An antibody Fv against a Listeria fibronectin type III domain

The binder covers one side of a fibronectin type III domain-containing protein from Listeria, a surface made of an exposed strand, the hydrophobic residues beside it and the segment leading to the C-terminus. The structures and outcomes described here are computed, from an assessment of the modelled interface, and none is measured.

Target: MATTTTKVYDIKFNGNIVTTYQKSGSYKIDNLAPDTNYQIQVRTRTKTVDDTEPANPKITFSGVSEWTAPINVKTQESAVALA

Starting Fv: VH: QVQLVQSGAEVKKPGSSVKVSCKASGGTSNFAAFGWVRQAPGQGLEWVGSVNSIIGIANYARKFQGRVTITADKSSNIAYMELTSLRFEDTAVYYCARPEDDNSIYFFGFGGSESDVWGQGTTVTVSS VL: QSALTQPPSASGSPGQSVTISCTGTYNDIGGLDYVSWYQQHAGKVPKLMIFEASKRPSGVPDRFSGSKSGNTASLTVSGLQAEDEADYYCSSEGNDDDEEVFGGGTKLTVL

Here is the predicted structure of the unmutated complex.
């Protein structure tokens, strides 16, 4: 039947891999310090779903990309400072 | 608590362009993950597109491909949606949305994301 | 692109449970966890009620629940209250072009 492809993600946070094969959606990194720089890197993988038998779909992964260059992200200043 | 404030209502002629802005304020990180949804009068919600500027991916609904550009300026925390070659059918309220961000980094816009902060909407009216 | 099919209306009396369905394809619903549900009161902006098929954002009462079976996602509102009267939309990212898609909406009436 039809095969479909989507992307899933590996994420590095300050040089450490924090998730792999991450679907898009609600993934987040919580409890960060305010006014603080963090570094993010991402890379993609291709997820292929073969639903020839819809009750028993087959899932494979391929096509790992290179990591991005580090991306700097800075959290907002403390709420106290904003008041 | 993140708030999204959108630019004001626009009245445009067919064939022109509109650019709607969406500024995030309050406890936000500078990680930009924004989605855009519109609602024509009396109609349901319709996805326009989204952007994740950290990973360099923007996705657009097929019907808007070639007419829409969605960008985010992570340094200013402003997202933009520009729609060109406007038609009468583009008359709608345009909403931006993103996850609430209170010391968190969100990597994705829509697509099962926690798009739980919505702008107030920008009415775009296309009339001759 | 695949459309998500919702019933156009649903109704129940206070205290009852109502389930709203959202049916798509394997690529829209069955093979992915990226289903969300939004509540929209008349004249208001939408509010996220469920994400990732079954998760509730902070502040959403647990009488709202989501589930998925096969190619159908469901929103169940138990202990129905007058303020639950609103339009409800499902959404998913499972289409062929990585498009997000909304269902057509269900108007929930509390009798």

Heavy- and light-chain residues carry the prefixes H: and L:, and target residues carry none. Numbering is sequential along each chain. At the start, CDR-H3 lies along the target from Tyr27 to Leu32, CDR-H2 touches Tyr9, Val42 and Ile71, and CDR-H1 meets Val73, Lys74 and Gln76. Each step modifies the current lead, and only an improvement is carried forward.

The first step is H:G27H/H:S113Q. H:Gly27 in CDR-H1 makes a backbone hydrogen bond to Gln76, while H:Ser113 in CDR-H3 has no lasting contact. The variant and the starting design are predicted to bind about equally. The histidine rests against Gln76, Glu77, Ala79 and Leu82 and bonds to the Glu77 backbone, and the glutamine stays free. The new contacts may merely compensate for the lost bond.

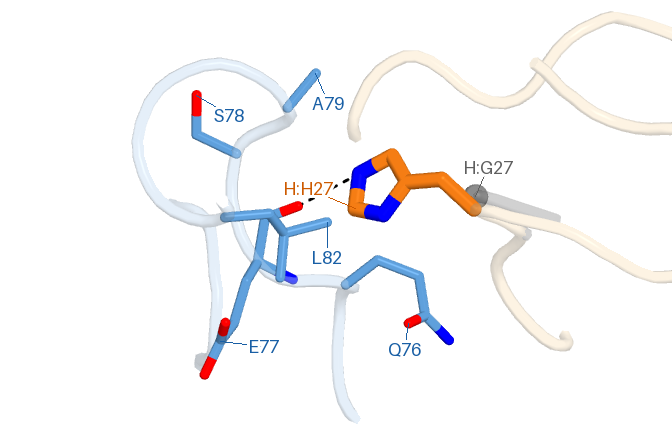
H:G27H beside Gln76, Glu77, Ala79 and Leu82, with the old binder overlaid on the new pose, the old side chain gray, the new one orange and target residues blue. Here and below, any dashes link polar atoms that lie close in one sampled model; a bond that most other predictions lack is treated as absent in the text.

L:L32I alters a CDR-L1 leucine that has no stable contact with the target. With this replacement, the modelled complex is about as stable as before. Isoleucine also stays clear of the target, so the small rearrangements of heavy-chain contacts have no evident cause.

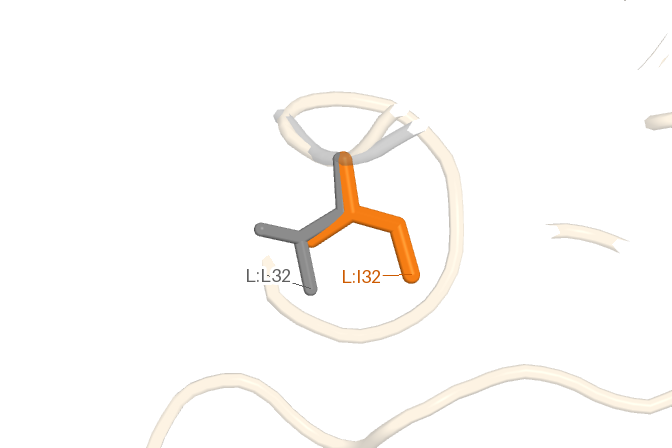
L:L32I, with the old binder overlaid on the new pose and no target residue near enough to draw.

L:E93L replaces a CDR-L3 glutamate that grazes Ser24. Predicted affinity stays near that of the current lead. Leucine only brushes Ser26, and in this pose the position seems too peripheral for its charge to matter.

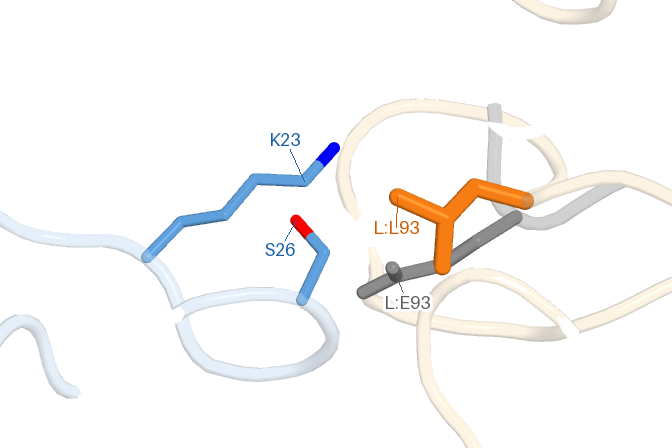
L:E93L near Lys23 and Ser26, with the old binder overlaid on the new pose.

H:D102R reverses the charge of a CDR-H3 aspartate that has no steady partner. The computed interaction becomes stronger, and the variant becomes the current lead. The pose shifts as arginine lies against Pro34 and the stretch from Gln76 to Ala79, bonding to the Glu77 backbone. Its neighbour H:Asp101 gains backbone hydrogen bonds with Gln76. A long, positive side chain probably suits this stretch better than a short acid does, given the nearby Glu77.

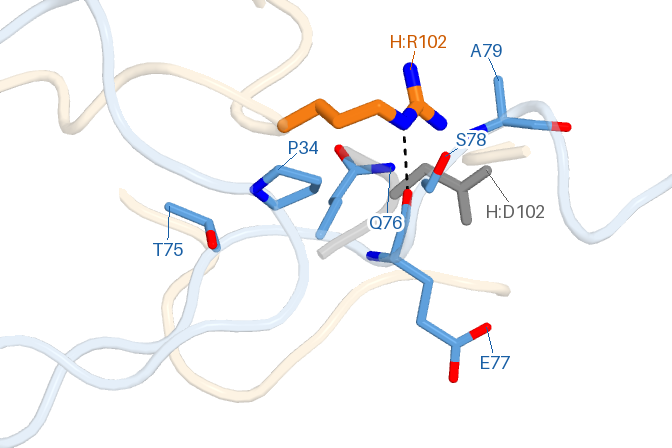
H:D102R beside Pro34 and Thr75 to Ala79, with the old binder overlaid on the new pose.

H:R102G/H:F107M changes that arginine and a CDR-H3 phenylalanine that sits against Ile11, Tyr27, Ile29 and Ile40. The variant is predicted to bind far more weakly than the current lead. Glycine scarcely reaches Thr75 and Gln76, and H:Asp101 loses a backbone bond to Gln76. Methionine keeps the contacts of phenylalanine except Ile29. Losing the arginine contacts is a plausible cause, although the two effects cannot be separated.

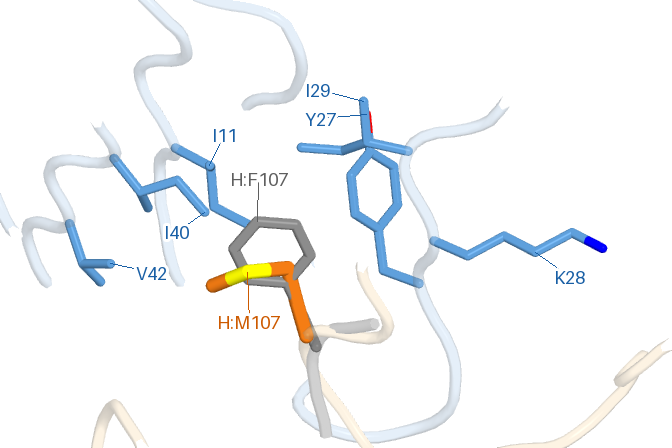
H:F107M among Ile11, Tyr27, Ile29 and Ile40.

H:R102K acts alone on the arginine that spans Pro34 and Gln76 to Ala79. The complex is expected to be about as stable as before, so arginine stays. Lysine touches Pro34, Gln76 and Ser78 but makes no bond to Glu77. That bond appears dispensable when length and positive charge remain.

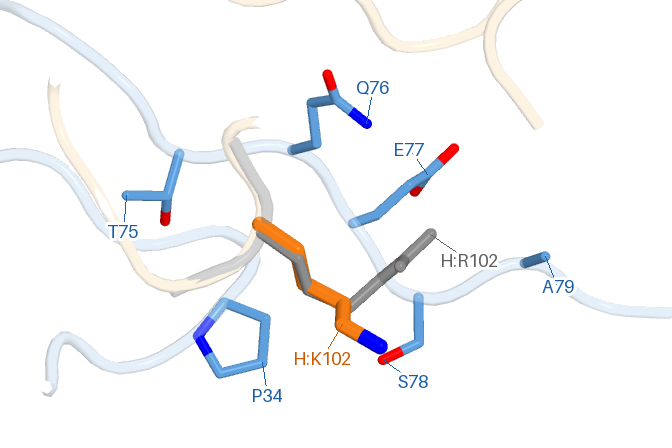
H:R102K beside Pro34 and Thr75 to Ala79.

H:S104G replaces the CDR-H3 serine that hydrogen-bonds to Asp30. Against the current lead, predicted affinity falls sharply. Glycine makes only glancing contact with Ile29, Asp30 and Leu32. The likely costs are the missing hydroxyl, a good partner for a carboxylate, and extra flexibility where the loop pairs with the target strand.

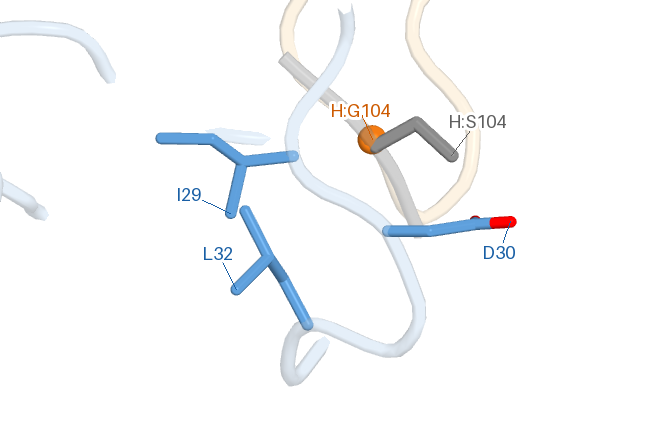
H:S104G beside Ile29, Asp30 and Leu32.

The step H:I54W/H:N103V involves two loops. H:Ile54 in CDR-H2 rests on Ile71 and Val73, while H:Asn103 in CDR-H3 pairs its backbone with Asn31 and Leu32 and adds a side-chain bond to the Leu32 backbone. The modelled interaction is weaker. Tryptophan extends to Ile40, and valine keeps the backbone pairing but cannot make the side-chain bond. That loss or the bulk of the indole could be responsible.

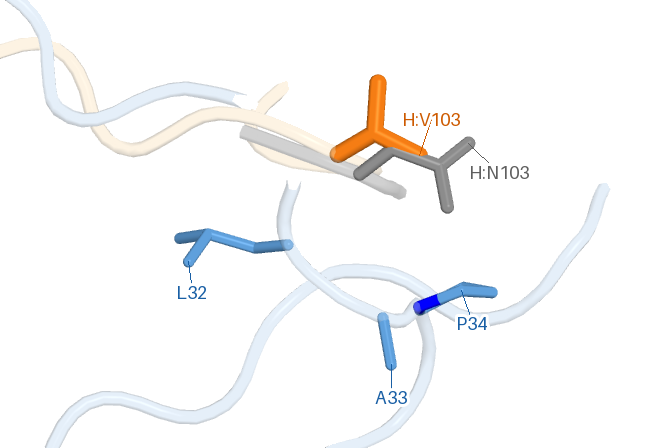
H:N103V beside Leu32, Ala33 and Pro34.

H:F108D replaces a CDR-H3 ring that contacts Tyr9, Ile11, Ser24, Gly25 and Tyr27. The variant is predicted to bind less tightly than the current lead. Aspartate touches only Gly25, and the backbone bond between H:Phe107 and Tyr27 disappears. A small, charged group is probably a poor cover for this largely aromatic and aliphatic patch.

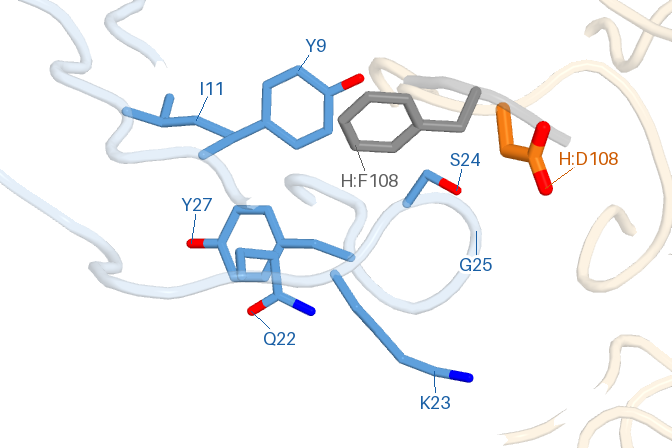
H:F108D near Tyr9, Ile11, Ser24, Gly25 and Tyr27.

In H:I105L/H:F107W, both CDR-H3 positions stay hydrophobic. H:Ile105 lies against Leu32, Tyr38 and Val73, and H:Phe107 against Ile11, Tyr27, Ile29 and Ile40. The resulting complex is computed to be much less stable. Leucine trades Tyr38 for Thr75, and tryptophan leaves Ile29 and Ile40 for Val42. Both keep their backbone bonds, but H:Phe108 loses Ile11 and Tyr27, and the salt bridge from H:Glu114 to Lys28 breaks. The pair seems to fit poorly enough to disturb the rest of the loop, though neither replacement can be singled out.

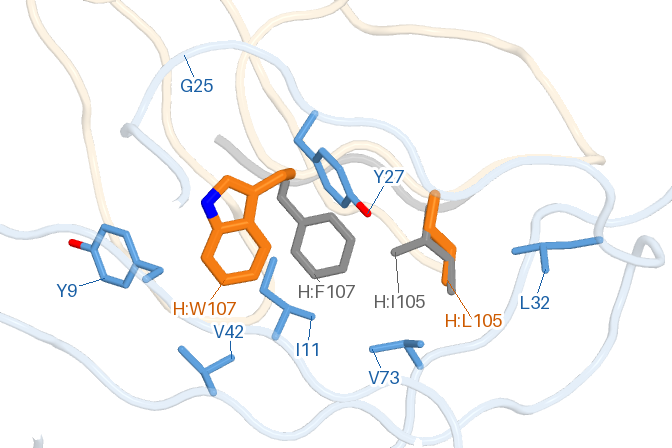
H:I105L/H:F107W among Ile11, Tyr27, Leu32, Val42 and Val73.

H:R102Y/H:Y106R replaces the arginine along Gln76 to Ala79 and a CDR-H3 tyrosine that leans on Lys28. Predicted affinity drops far below that of the current lead. H:Tyr102 covers the same stretch but loses Pro34 and the Glu77 bond. H:Arg106 brings a positive charge close to Lys28, and both the H:Glu114 salt bridge and the bond from H:Ser104 to Asp30 vanish. Repulsion is a likely contributor, but the change at H:102 may share the cost.

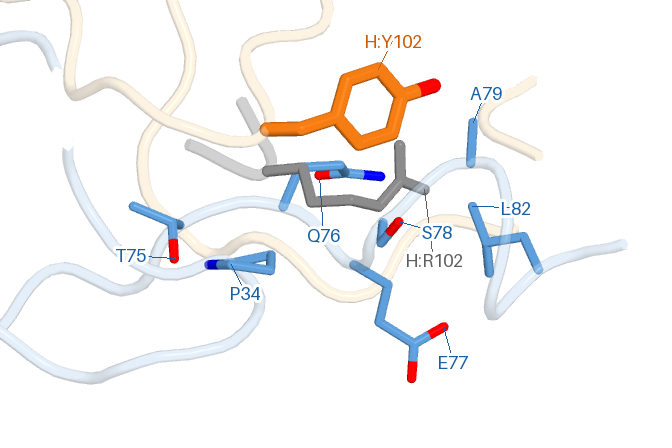
H:R102Y beside Pro34 and Thr75 to Ala79.

H:N103W replaces only the asparagine that bonds with the backbone of Asn31 and Leu32. The predicted interaction is weaker than in the current lead. Tryptophan reaches Pro34 and Ser78 and bonds to the Gln76 backbone, but of the old bonds it keeps only the backbone pairing with Leu32. H:Asp101 and H:Arg102 also lose their bonds to Gln76 and Glu77. The large ring apparently gains its contacts at the expense of this polar network.

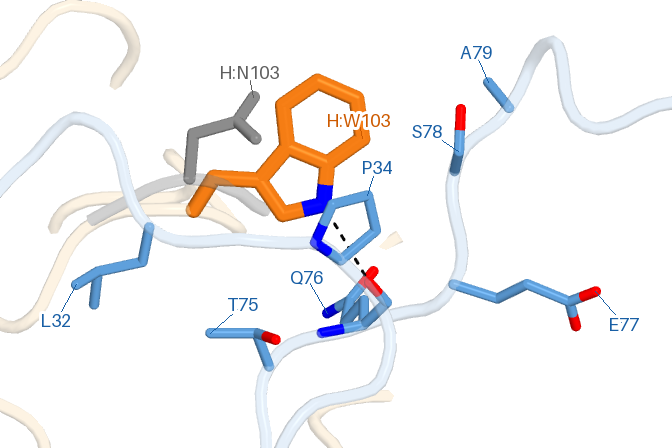
H:N103W among Leu32, Pro34 and Thr75 to Ala79.

H:E114H replaces the CDR-H3 glutamate that forms the salt bridge with Lys28. In the model, the variant binds more weakly than the current lead. Histidine finds no lasting partner, which suggests that the negative charge is what makes this position useful.

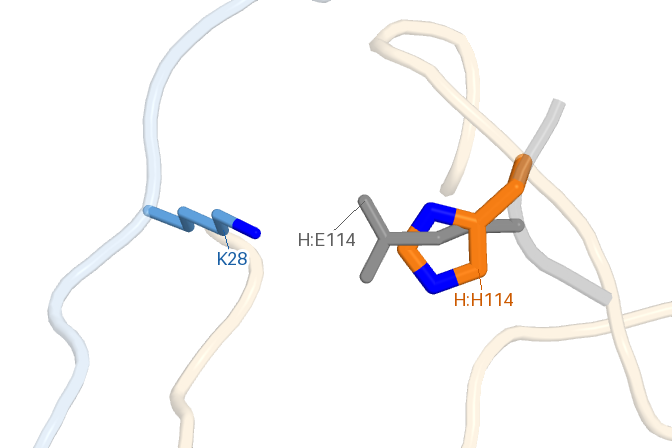
H:E114H near Lys28.

H:F107I/L:E93D spans both chains. H:Phe107 contacts Ile11, Tyr27, Ile29 and Ile40, and L:Glu93 in the current lead touches Gly25 and hydrogen-bonds to Ser26. The complex is predicted to be more stable, and this variant becomes the current lead. Isoleucine keeps Tyr27, Ile40 and the backbone bond to Tyr27, while aspartate only skims Gly25 and Ser26. Both residues thus touch less, but H:Phe108 trades Ile11 for Ser26 and gains its own backbone bond with Tyr27. The smaller side chains may let the loop settle against the strand, although the credit cannot be assigned to either.

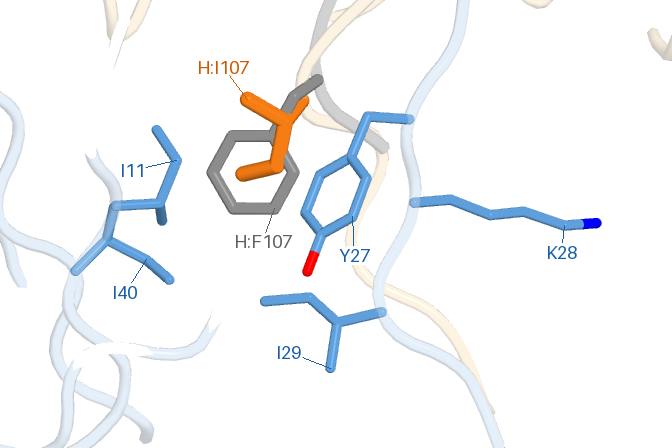
H:F107I among Ile11, Tyr27, Ile29 and Ile40.

H:E114Y puts an aromatic ring in place of the glutamate paired with Lys28. With the current lead as the baseline, expected affinity is much lower. Tyrosine lies against Ser26, the salt bridge is gone, and H:Phe110 loses its contacts with Ser26, Tyr27 and Lys28. As with histidine, the missing charge probably matters, and the ring may also displace H:Phe110.

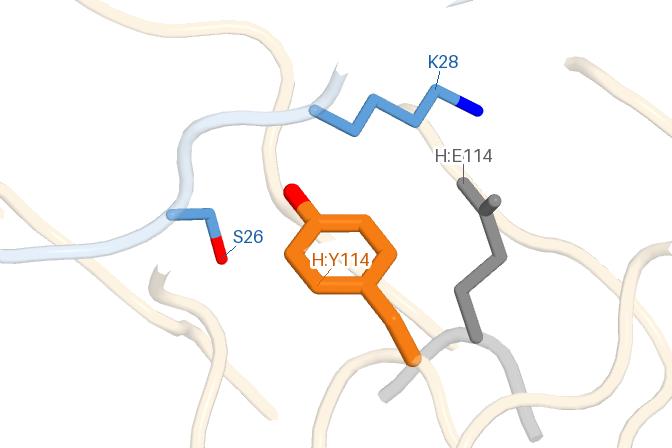
H:E114Y near Ser26 and Lys28.

The best design carries H:D102R/H:F107I/L:E93D. It is predicted to bind far better than the starting Fv, with moderate confidence in the modelled interface.

Final Fv: VH: QVQLVQSGAEVKKPGSSVKVSCKASGGTSNFAAFGWVRQAPGQGLEWVGSVNSIIGIANYARKFQGRVTITADKSSNIAYMELTSLRFEDTAVYYCARPEDRNSIYIFGFGGSESDVWGQGTTVTVSS VL: QSALTQPPSASGSPGQSVTISCTGTYNDIGGLDYVSWYQQHAGKVPKLMIFEASKRPSGVPDRFSGSKSGNTASLTVSGLQAEDEADYYCSSDGNDDDEEVFGGGTKLTVL

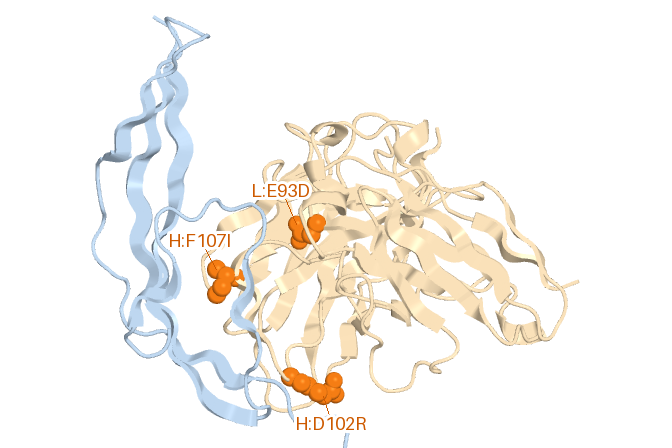
The whole final complex, with the target pale blue, the binder pale orange and the side chains that differ from the start shown as orange spheres.

On this target, the predictions favor a CDR-H3 whose backbone pairs with the strand from Tyr27 to Leu32. They favor a long, positive side chain at H:102, arginine or lysine, to reach Pro34 and the Gln76 segment. Small polar residues suit the next positions, with H:Asn103 bonding to the Leu32 backbone and H:Ser104 to Asp30. The hydrophobic surface is covered by isoleucines at H:105 and H:107, the latter tested only alongside L:Asp93, and by phenylalanine at H:108 over Tyr9 and Tyr27. Lys28 calls for an acidic partner at H:114.

The predictions argue against glycine at H:104, tryptophan at H:103, an acid at H:108 and loss of the charge at H:114. On the less direct evidence of paired replacements, they also disfavor glycine at H:102, added bulk at H:107 and a positive charge at H:106 beside Lys28.